The target is thioredoxin from Rubinisphaera brasiliensis.

Target sequence: MAVKHANDSTFSQAVLQSNVPVLVDFHADWCPPCRMMDSTVNEIADELGPNADVVKVNVDDAQETAASYGIRSIPTFAVVHNGQVQTQLTGVVPKDQLLTELQRFTTM

Starting antibody Fv, numbered sequentially along each chain: VH: QVQLQQPGAEVVKPGASVRLSCKASGYIFANYAMNWVKQRPGQGLEWIGNIYPALDDVNHNEKFKSKATLTADTSSSTAYMQLSSLTSDDSAVYYCARMDYYEEARTYWGQGTTLTVSS VL: DVQMTQSPASLSVSVGETVTITCRASENIKKALAWYQQKQGKSPQLLVYAASRLAAGVPSRFSGSGSGTQYSLKINSLQSEDFGSYYCQHYYKVPYTFGSGTKLEIK

Co-folded model of the target and the binder:
């Protein structure tokens, strides 16, 4: 699956109303460790295919969303399932850790 | 609370090597880059490089690539910088720093290690 | 490598004055720019990140601005505790170079 993008107006449809677990990547253009994680989140999206979604949220374009989830540093990764945040992980997080958290909610 | 602890001073002879340490506490060490910064007496700041311990990913300022070797030990939450083939130009204060930019951003700096290269 | 040109190298000013320090980058750094204050004998302290966002605990008399290649730090109504050295640093791409610094001296 291709990595999706959301802002304040599309977040609910892309993340909260998703029928699969969603890995949300909160980031910004001025954040080097955020860009460093791009290949990791692309790989996760490819490996899980239709079983999960990966959605990037640029905090400069989604200020209300970032505030409502208490995003105080970036990158921050959130696992959302059935509209509820299950886990938040901050910093440069290893791929296998992100996969492990996301796969708790996949139907594989 | 985040703390970065460095030894206060090191005195070494020209031609030798030294390994400077930076012990971190108060956060998940592996998830954040550790940066190293050089400052000669009365001079500005120079970024040496950083390491992302979870990925074992090292980035250098090319000027320092042959001088500085950056490593990290996640089990002890300690970052290391080895400086080789020391000369008087290497006499400086060396800081370790966690430089994360976020909504309530702050950076965390060690107090610096003063390295003196003296015969 | 992105080169940072910081000016002025030094300023001597009175308490209550307003100062502006500038950094020019050799290419667009997309607001990946920080400003640091360093008191003599101390570690640097973050003032501004992302070009214009104040770091935690920084007084509102400090402000950052700019985009592309041109960036500024402004200090309104200078206080006696503001003396020291100021550095910009970009973090757009490796190496994350600092500007040469500005020494701010209080008359």
């Amino acid at each position: 699956m291709a990595v999706k993008h959301a802002n304040d107006s599309t977040f609910s449809q892309a993340v909260l109303q998703s029928n699969v677990p969603v890995l949300v990547d909160f980031h910004a253009d001025w954040c080097p460790p955020c860009r460093m994680m791009d290949s990791t989140v692309n790989e996760i999206a490819d490996e899980l295919g239709p079983n999960a979604d990966v959605v990037k949220v640029n905090v400069d374009d989604a200020q209300e969303t970032a505030a409502s989830y208490g995003i105080r540093s970036i990158p921050t990764f959130a696992v959302v399932h059935n509209g509820q945040v299950q886990t938040q992980l901050t910093g440069v997080v290893p791929k296998d850790q992100l996969l492990t958290e996301l796969q708790r909610f996949t139907t594989m | 609370q985040v703390q970065l602890q460095q030894p206060g001073a090191e005195v070494v002879k020209p031609g030798a090597s030294v390994r400077l340490s930076c012990k971190a506490s108060g956060y998940i060490f592996a998830n954040y880059a550790m940066n190293w910064v050089k400052q000669r007496p009365g001079q500005g700041l120079e970024w040496i490089g950083n390491i992302y311990p979870a990925l074992d990913d090292v980035n250098h300022n090319e000027k320092f690539k042959s001088k500085a070797t950056l490593t990290a030990d996640t089990s002890s939450s300690t970052a290391y910088m080895q400086l080789s083939s020391l000369t008087s130009d290497d006499s400086a204060v060396y800081y370790c720093a966690r430089m994360d930019y976020y909504e309530e951003a702050r950076t965390y700096w060690g107090q610096g290690t003063t390295l003196t290269v003296s015969s | 490598d992105v080169q940072m040109t910081q000016s002025p190298a030094s300023l001597s000013v009175s308490v209550g004055e307003t100062v502006t320090i500038t950094c020019r980058a050799s290419e667009n750094i997309k607001k990946a720019l920080a400003w640091y204050q360093q008191k003599q004998g101390k570690s640097p302290q973050l003032l501004v990140y992302a070009a214009s966002r104040l770091a935690a605990g920084v007084p509102s008399r400090f402000s950052g601005s700019g985009s592309g290649t041109q960036y500024s730090l402004k200090i309104n109504s200078l206080q006696s505790e503001d003396f020291g050295s100021y550095y910009c640093q970009h973090y757009y791409k490796v190496p994350y170079t600092f500007g040469s610094g500005t020494k701010l001296e209080i008359k």

Every structure here is computed, and every verdict on binding comes from a prediction about the interface rather than a measurement.

What happens when light Y96→R puts a charge in CDR-L3?

Result: The design is predicted to bind worse. The tyrosine rests against target P32, while the arginine variant cannot be placed reliably on the target. A flexible, charged side chain is probably a poor substitute for a ring beside proline.

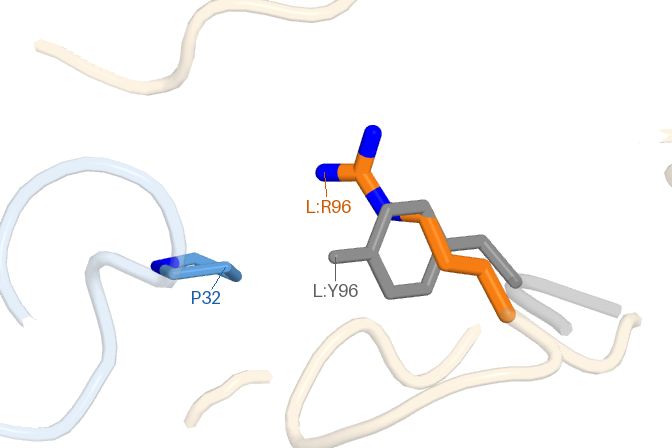
Light Y96→R beside target P32, with the old side chain gray, the new one orange and target residues blue. These views use one predicted model apiece and draw its polar contacts as dashes; the text counts only contacts that most of the models share.

How do heavy Y32→H and heavy D57→K fare together?

Result: The calculation favors the pair, and both carry forward. Heavy Y32 lies against target G91, whereas histidine only grazes T90 and G91. Heavy K57 meets target M36 as the aspartate did, and heavy Y102 gains contact with target A66. Neither substitution can be credited alone.

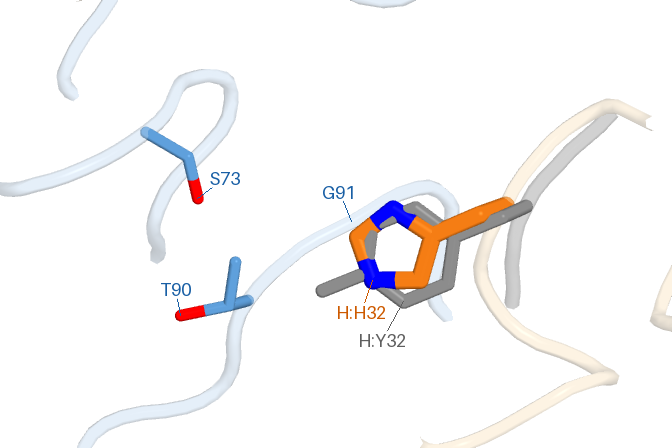
Heavy Y32→H near target S73, T90 and G91.

What does heavy Y52→N do in CDR-H2?

Result: Predicted binding is far worse. The tyrosine covers a nonpolar patch formed by target P33, M36 and V92, and with asparagine no dependable pose emerges. A short polar side chain presumably cannot replace that broad ring.

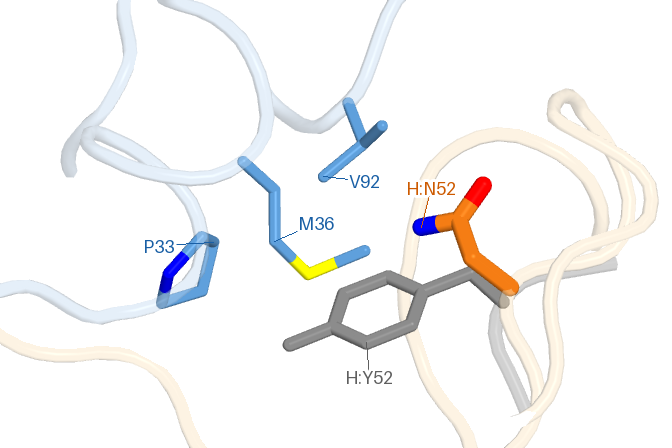
Heavy Y52→N with target P33, M36 and V92.

What about reversing a CDR-H3 charge with heavy E103→K?

Result: This is favored by the calculation and joins the best design so far. The glutamate, by this stage, only brushes target I71 and R72. Lysine lies along R72, and their backbones form a hydrogen bond. Both residues are positive, so any gain likely comes from packing and backbone position.

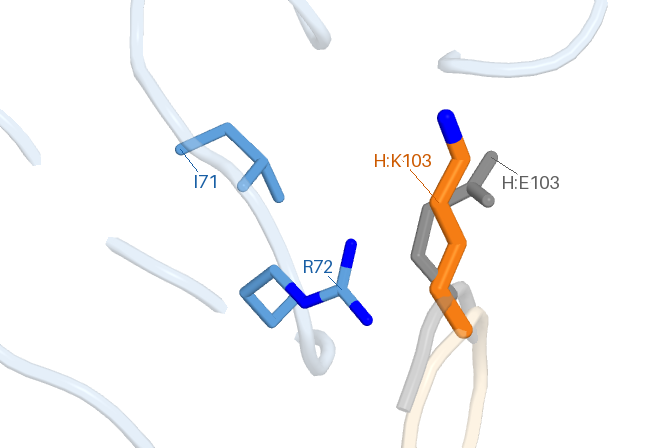
Heavy E103→K beside target I71 and R72.

How does the long side chain of heavy Y52→R fare?

Result: The calculation strongly disfavors it. The tyrosine's fit against target P33, M36 and V92 gives way to an uncertain pose. Arginine has reach, but its charge seems ill suited to this greasy surface.

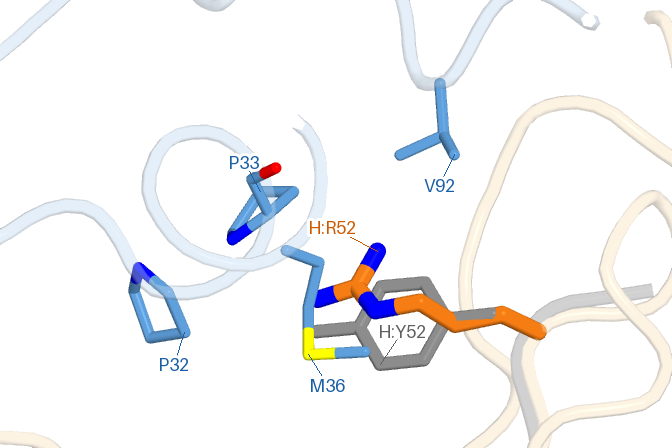
Heavy Y52→R, laid onto the earlier design's pose, with target P32, P33, M36 and V92.

What comes of adding bulk in CDR-L2 with light A50→L?

Result: The variant is predicted to bind worse. Leucine touches target W30 as alanine does, and heavy N31 gains a hydrogen bond to the backbone of target T90. However, heavy Y101 loses target W30, P32 and P33, suggesting that the larger residue disturbs the fit around the tryptophan.

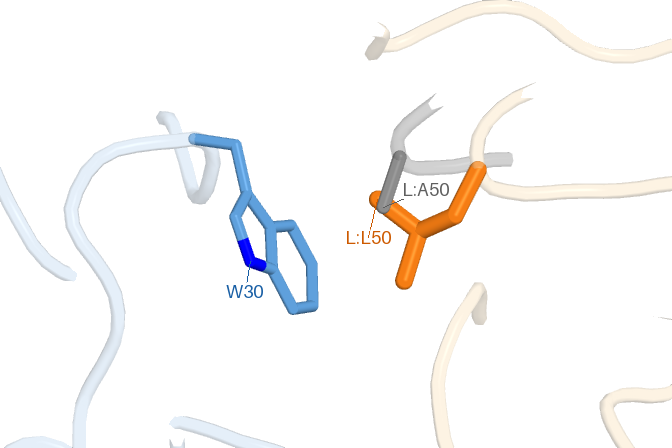
Light A50→L against target W30.

What happens when heavy Y52→H is combined with heavy Y101→I?

Result: Binding is predicted to be far worse, and the model finds no convincing pose. Before the change, heavy Y52 covers target P33, M36 and V92, while heavy Y101 sits against target W30, P32 and P33 and makes a backbone hydrogen bond with I74. Both rings are replaced at once, so the blame cannot be divided.

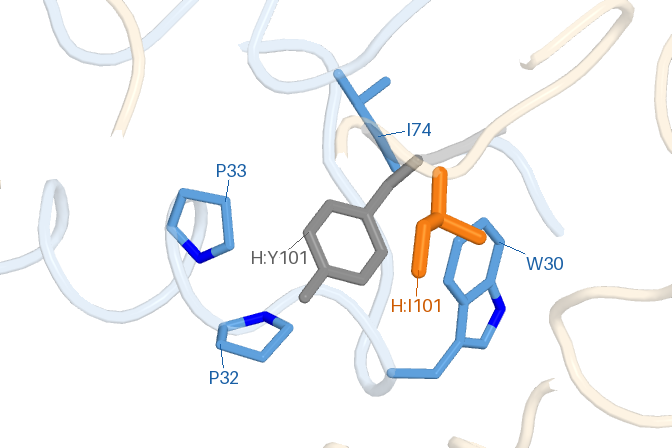
Heavy Y101→I with target W30, P32, P33 and I74.

And heavy N59→P together with heavy Y101→L?

Result: Predicted binding is about the same, and neither is kept. Proline settles against target M36, which asparagine hardly reaches. Leucine retains target W30 and the backbone bond with I74, trading P32 and P33 for C31. Heavy position 101 can apparently do without a ring, at least alongside this proline.

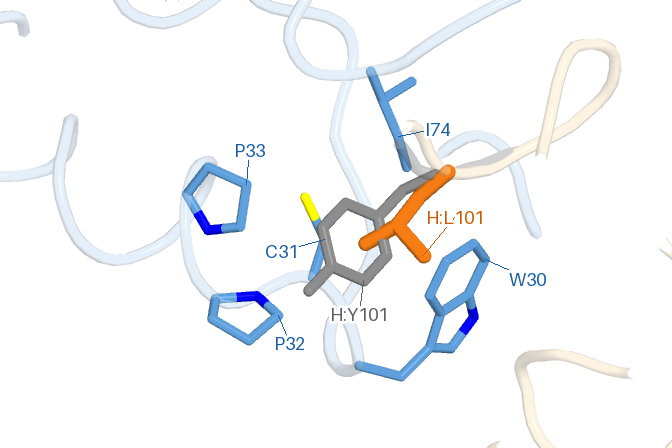
Heavy Y101→L with target W30, C31, P32, P33 and I74.

How does the purely nonpolar heavy Y52→L compare?

Result: It is strongly disfavored by the calculation. Leucine keeps target M36 and V92 but misses P33. Heavy L55 also loses target M36, and heavy K103 lets go of target R72. Hydrophobicity alone seems insufficient here, and the tyrosine's size and flat shape probably matter.

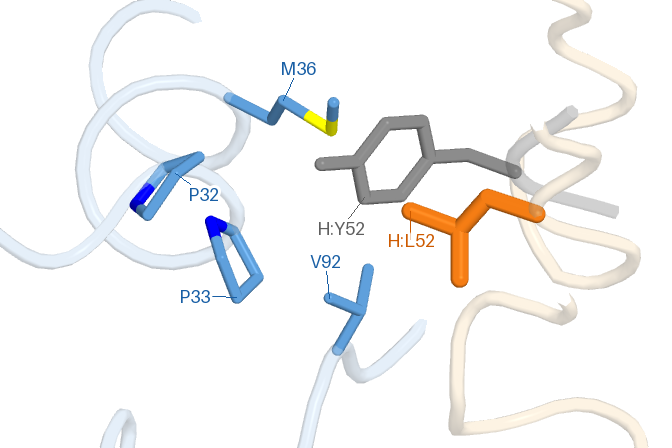
Heavy Y52→L with target P32, P33, M36 and V92.

What is the effect of removing a hydroxyl with light Y96→F?

Result: Predicted binding worsens. The ring still meets target P32, but light Y91 loses its backbone hydrogen bond to target R35. Heavy L55 and K103 also stop packing against target M36 and R72, respectively. The hydroxyl may help position neighboring loops, though the contacts do not show how.

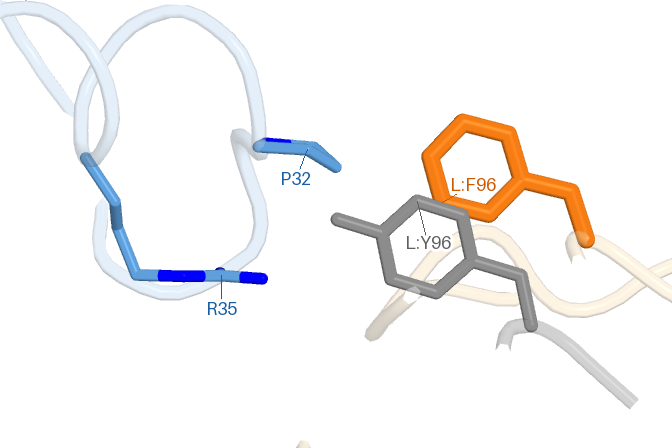
Light Y96→F near target P32 and R35.

What does heavy K103→I do at the edge of target R72?

Result: The calculation disfavors it. Lysine's packing and backbone bond with R72 dwindle to a glancing touch on target I71 and R72. Heavy E104 loses its own packing and backbone bond with R72 too. Isoleucine, branched near the backbone, may keep this stretch of CDR-H3 from lying flush.

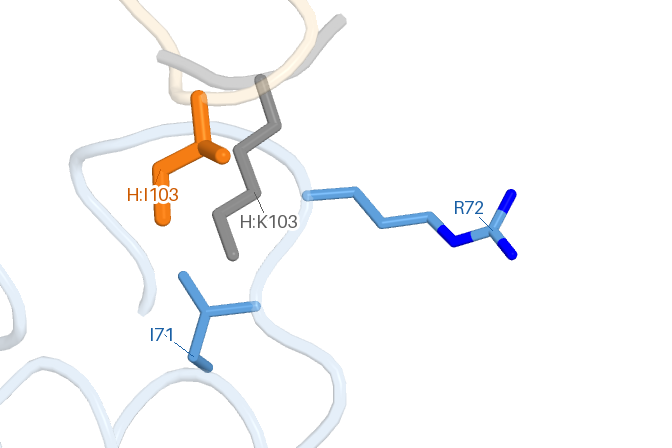
Heavy K103→I beside target I71 and R72.

How does light A32→I play out in CDR-L1?

Result: The design is predicted to bind better, so the isoleucine stays. Like alanine, it contacts target W30. Light R53 now joins it there as light Y91 drops away, and heavy Y101 picks up target C31. The larger nonpolar side chain plausibly fills space beside the tryptophan.

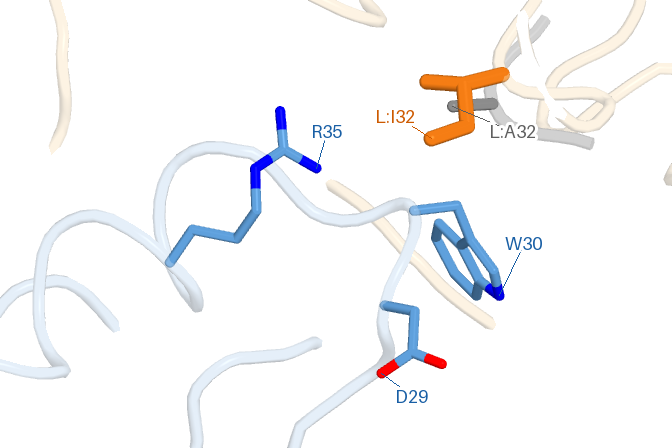
Light A32→I with target D29, W30 and R35.

What follows from pairing heavy Y52→H with light I32→V?

Result: The pair is predicted to bind far worse. Valine still touches target W30, but histidine keeps only M36 of the tyrosine's patch. Heavy A54, L55 and Y101 lose target V92, M36 and C31, respectively. Earlier rounds make histidine the likelier cause, although it is never tested alone.

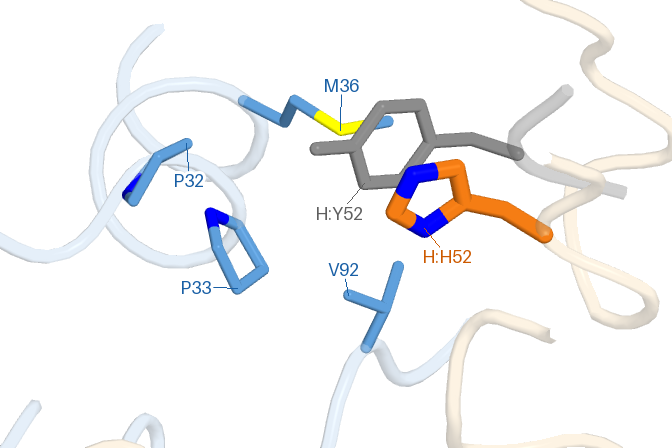
Heavy Y52→H with target P32, P33, M36 and V92.

What does enlarging a CDR-H2 residue with heavy A54→L bring?

Result: The calculation disfavors it by a wide margin. Leucine adds target V93 to alanine's contacts with V92 and P94. Meanwhile heavy N31 stops packing on target V92, heavy L55 loses target M36, and heavy Y101 loses target C31. The bulk may prop the loop away from the surface.

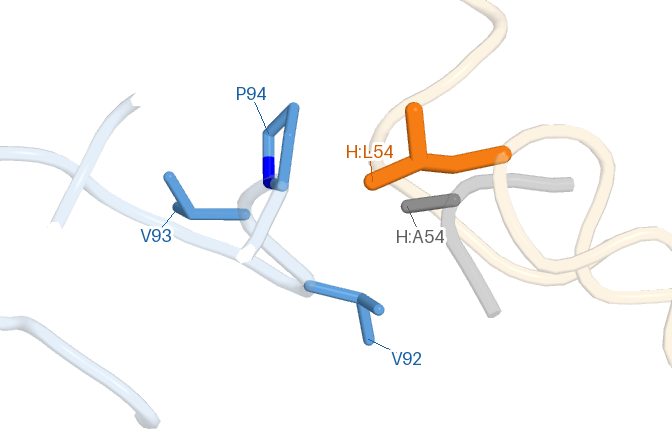
Heavy A54→L with target V92, V93 and P94.

And a flat ring at the same spot, heavy A54→F?

Result: This too is predicted to bind far worse. Phenylalanine touches target P94 but gives up V92, and heavy L55 again loses target M36. The leucine and phenylalanine outcomes both suggest room for only a small side chain.

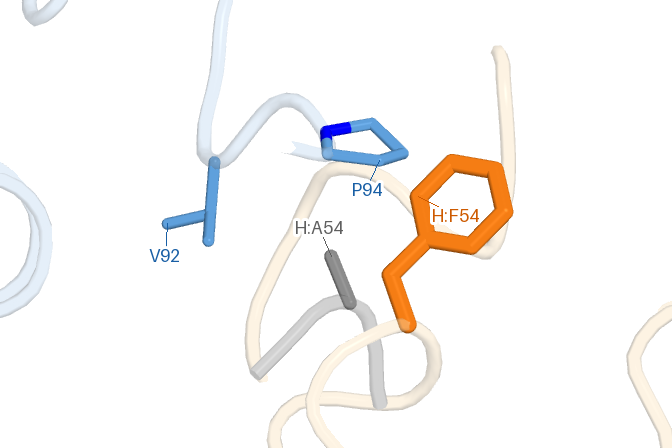
Heavy A54→F with target V92 and P94.

What about trimming CDR-H3 with heavy M99→A?

Result: The calculation favors it, and it becomes part of the best design so far. Neither methionine nor alanine touches the target consistently, so contacts do not explain the gain. An indirect effect on loop shape is possible.

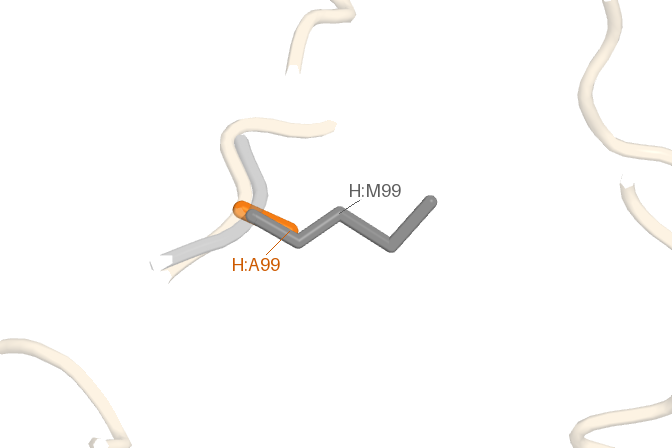
Heavy M99→A, with no target residue close enough to draw.

How does heavy L55→F sit on the nonpolar patch?

Result: The variant is predicted to bind worse. Phenylalanine keeps leucine's contacts with target M36 and V92 and extends to M37, V93 and P94. Yet heavy N31 and A54 stop packing against target V92, and heavy Y102 loses target W30. The ring seems to spread at its neighbors' expense.

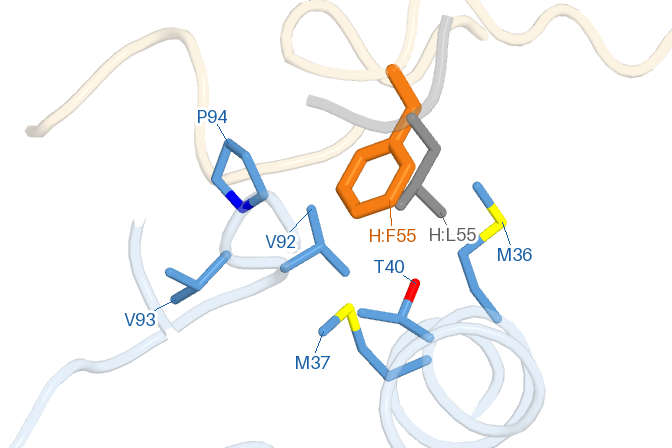
Heavy L55→F with target M36, M37, T40, V92, V93 and P94.

What happens when light Y91→G removes a CDR-L3 side chain?

Result: Predicted binding is essentially unchanged, and the tyrosine stays. Glycine loses contact with target P32 but preserves the backbone hydrogen bond to target R35. The backbone may matter more here than the ring.

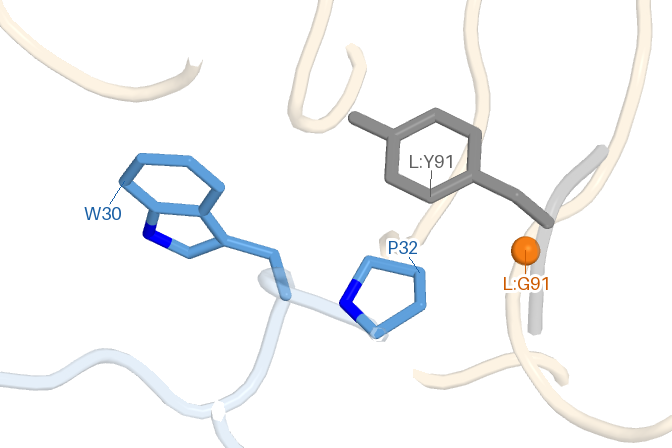
Light Y91→G near target W30 and P32.

The best design overall carries heavy Y32→H, D57→K, M99→A and E103→K, plus light A32→I. It is predicted to bind far better than the starting design, with a confidently modelled interface.

Final sequence: VH: QVQLQQPGAEVVKPGASVRLSCKASGYIFANHAMNWVKQRPGQGLEWIGNIYPALDKVNHNEKFKSKATLTADTSSSTAYMQLSSLTSDDSAVYYCARADYYKEARTYWGQGTTLTVSS VL: DVQMTQSPASLSVSVGETVTITCRASENIKKILAWYQQKQGKSPQLLVYAASRLAAGVPSRFSGSGSGTQYSLKINSLQSEDFGSYYCQHYYKVPYTFGSGTKLEIK

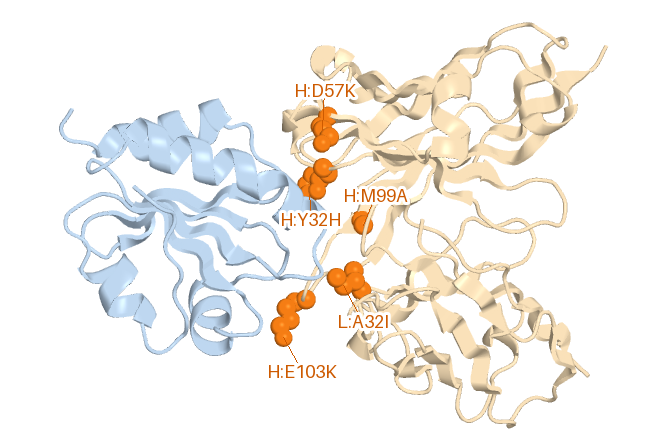
The final complex, with the target pale blue, the binder pale orange and the side chains that differ from the start as orange spheres.

So what does this target want from a binder? On the patch formed by target P33, M36, V92 and P94, the predictions favor tyrosine at heavy 52, a small alanine at heavy 54 and leucine at heavy 55. Beside them, heavy N31 hydrogen-bonds to the backbone of target T90 and V92.

Around target W30, they favor isoleucine at light 32 and alanine at light 50, with heavy Y101, heavy Y102 and light Y49 completing the enclosure. Light R53 adds a salt bridge to target D60. Tyrosine is preferred at light 96, while light 91 and 92 hold target R35 through their backbones.

At target R72, the predictions favor lysine at heavy 103, next to the salt bridge from heavy E104. Away from direct contact, they prefer alanine to methionine at heavy 99.

They argue against replacing heavy Y52 or light Y96, putting isoleucine at heavy 103, and adding bulk at heavy 54, heavy 55 or light 50. A side chain that touches more of the target can still lower predicted binding when its neighbors lose their hold.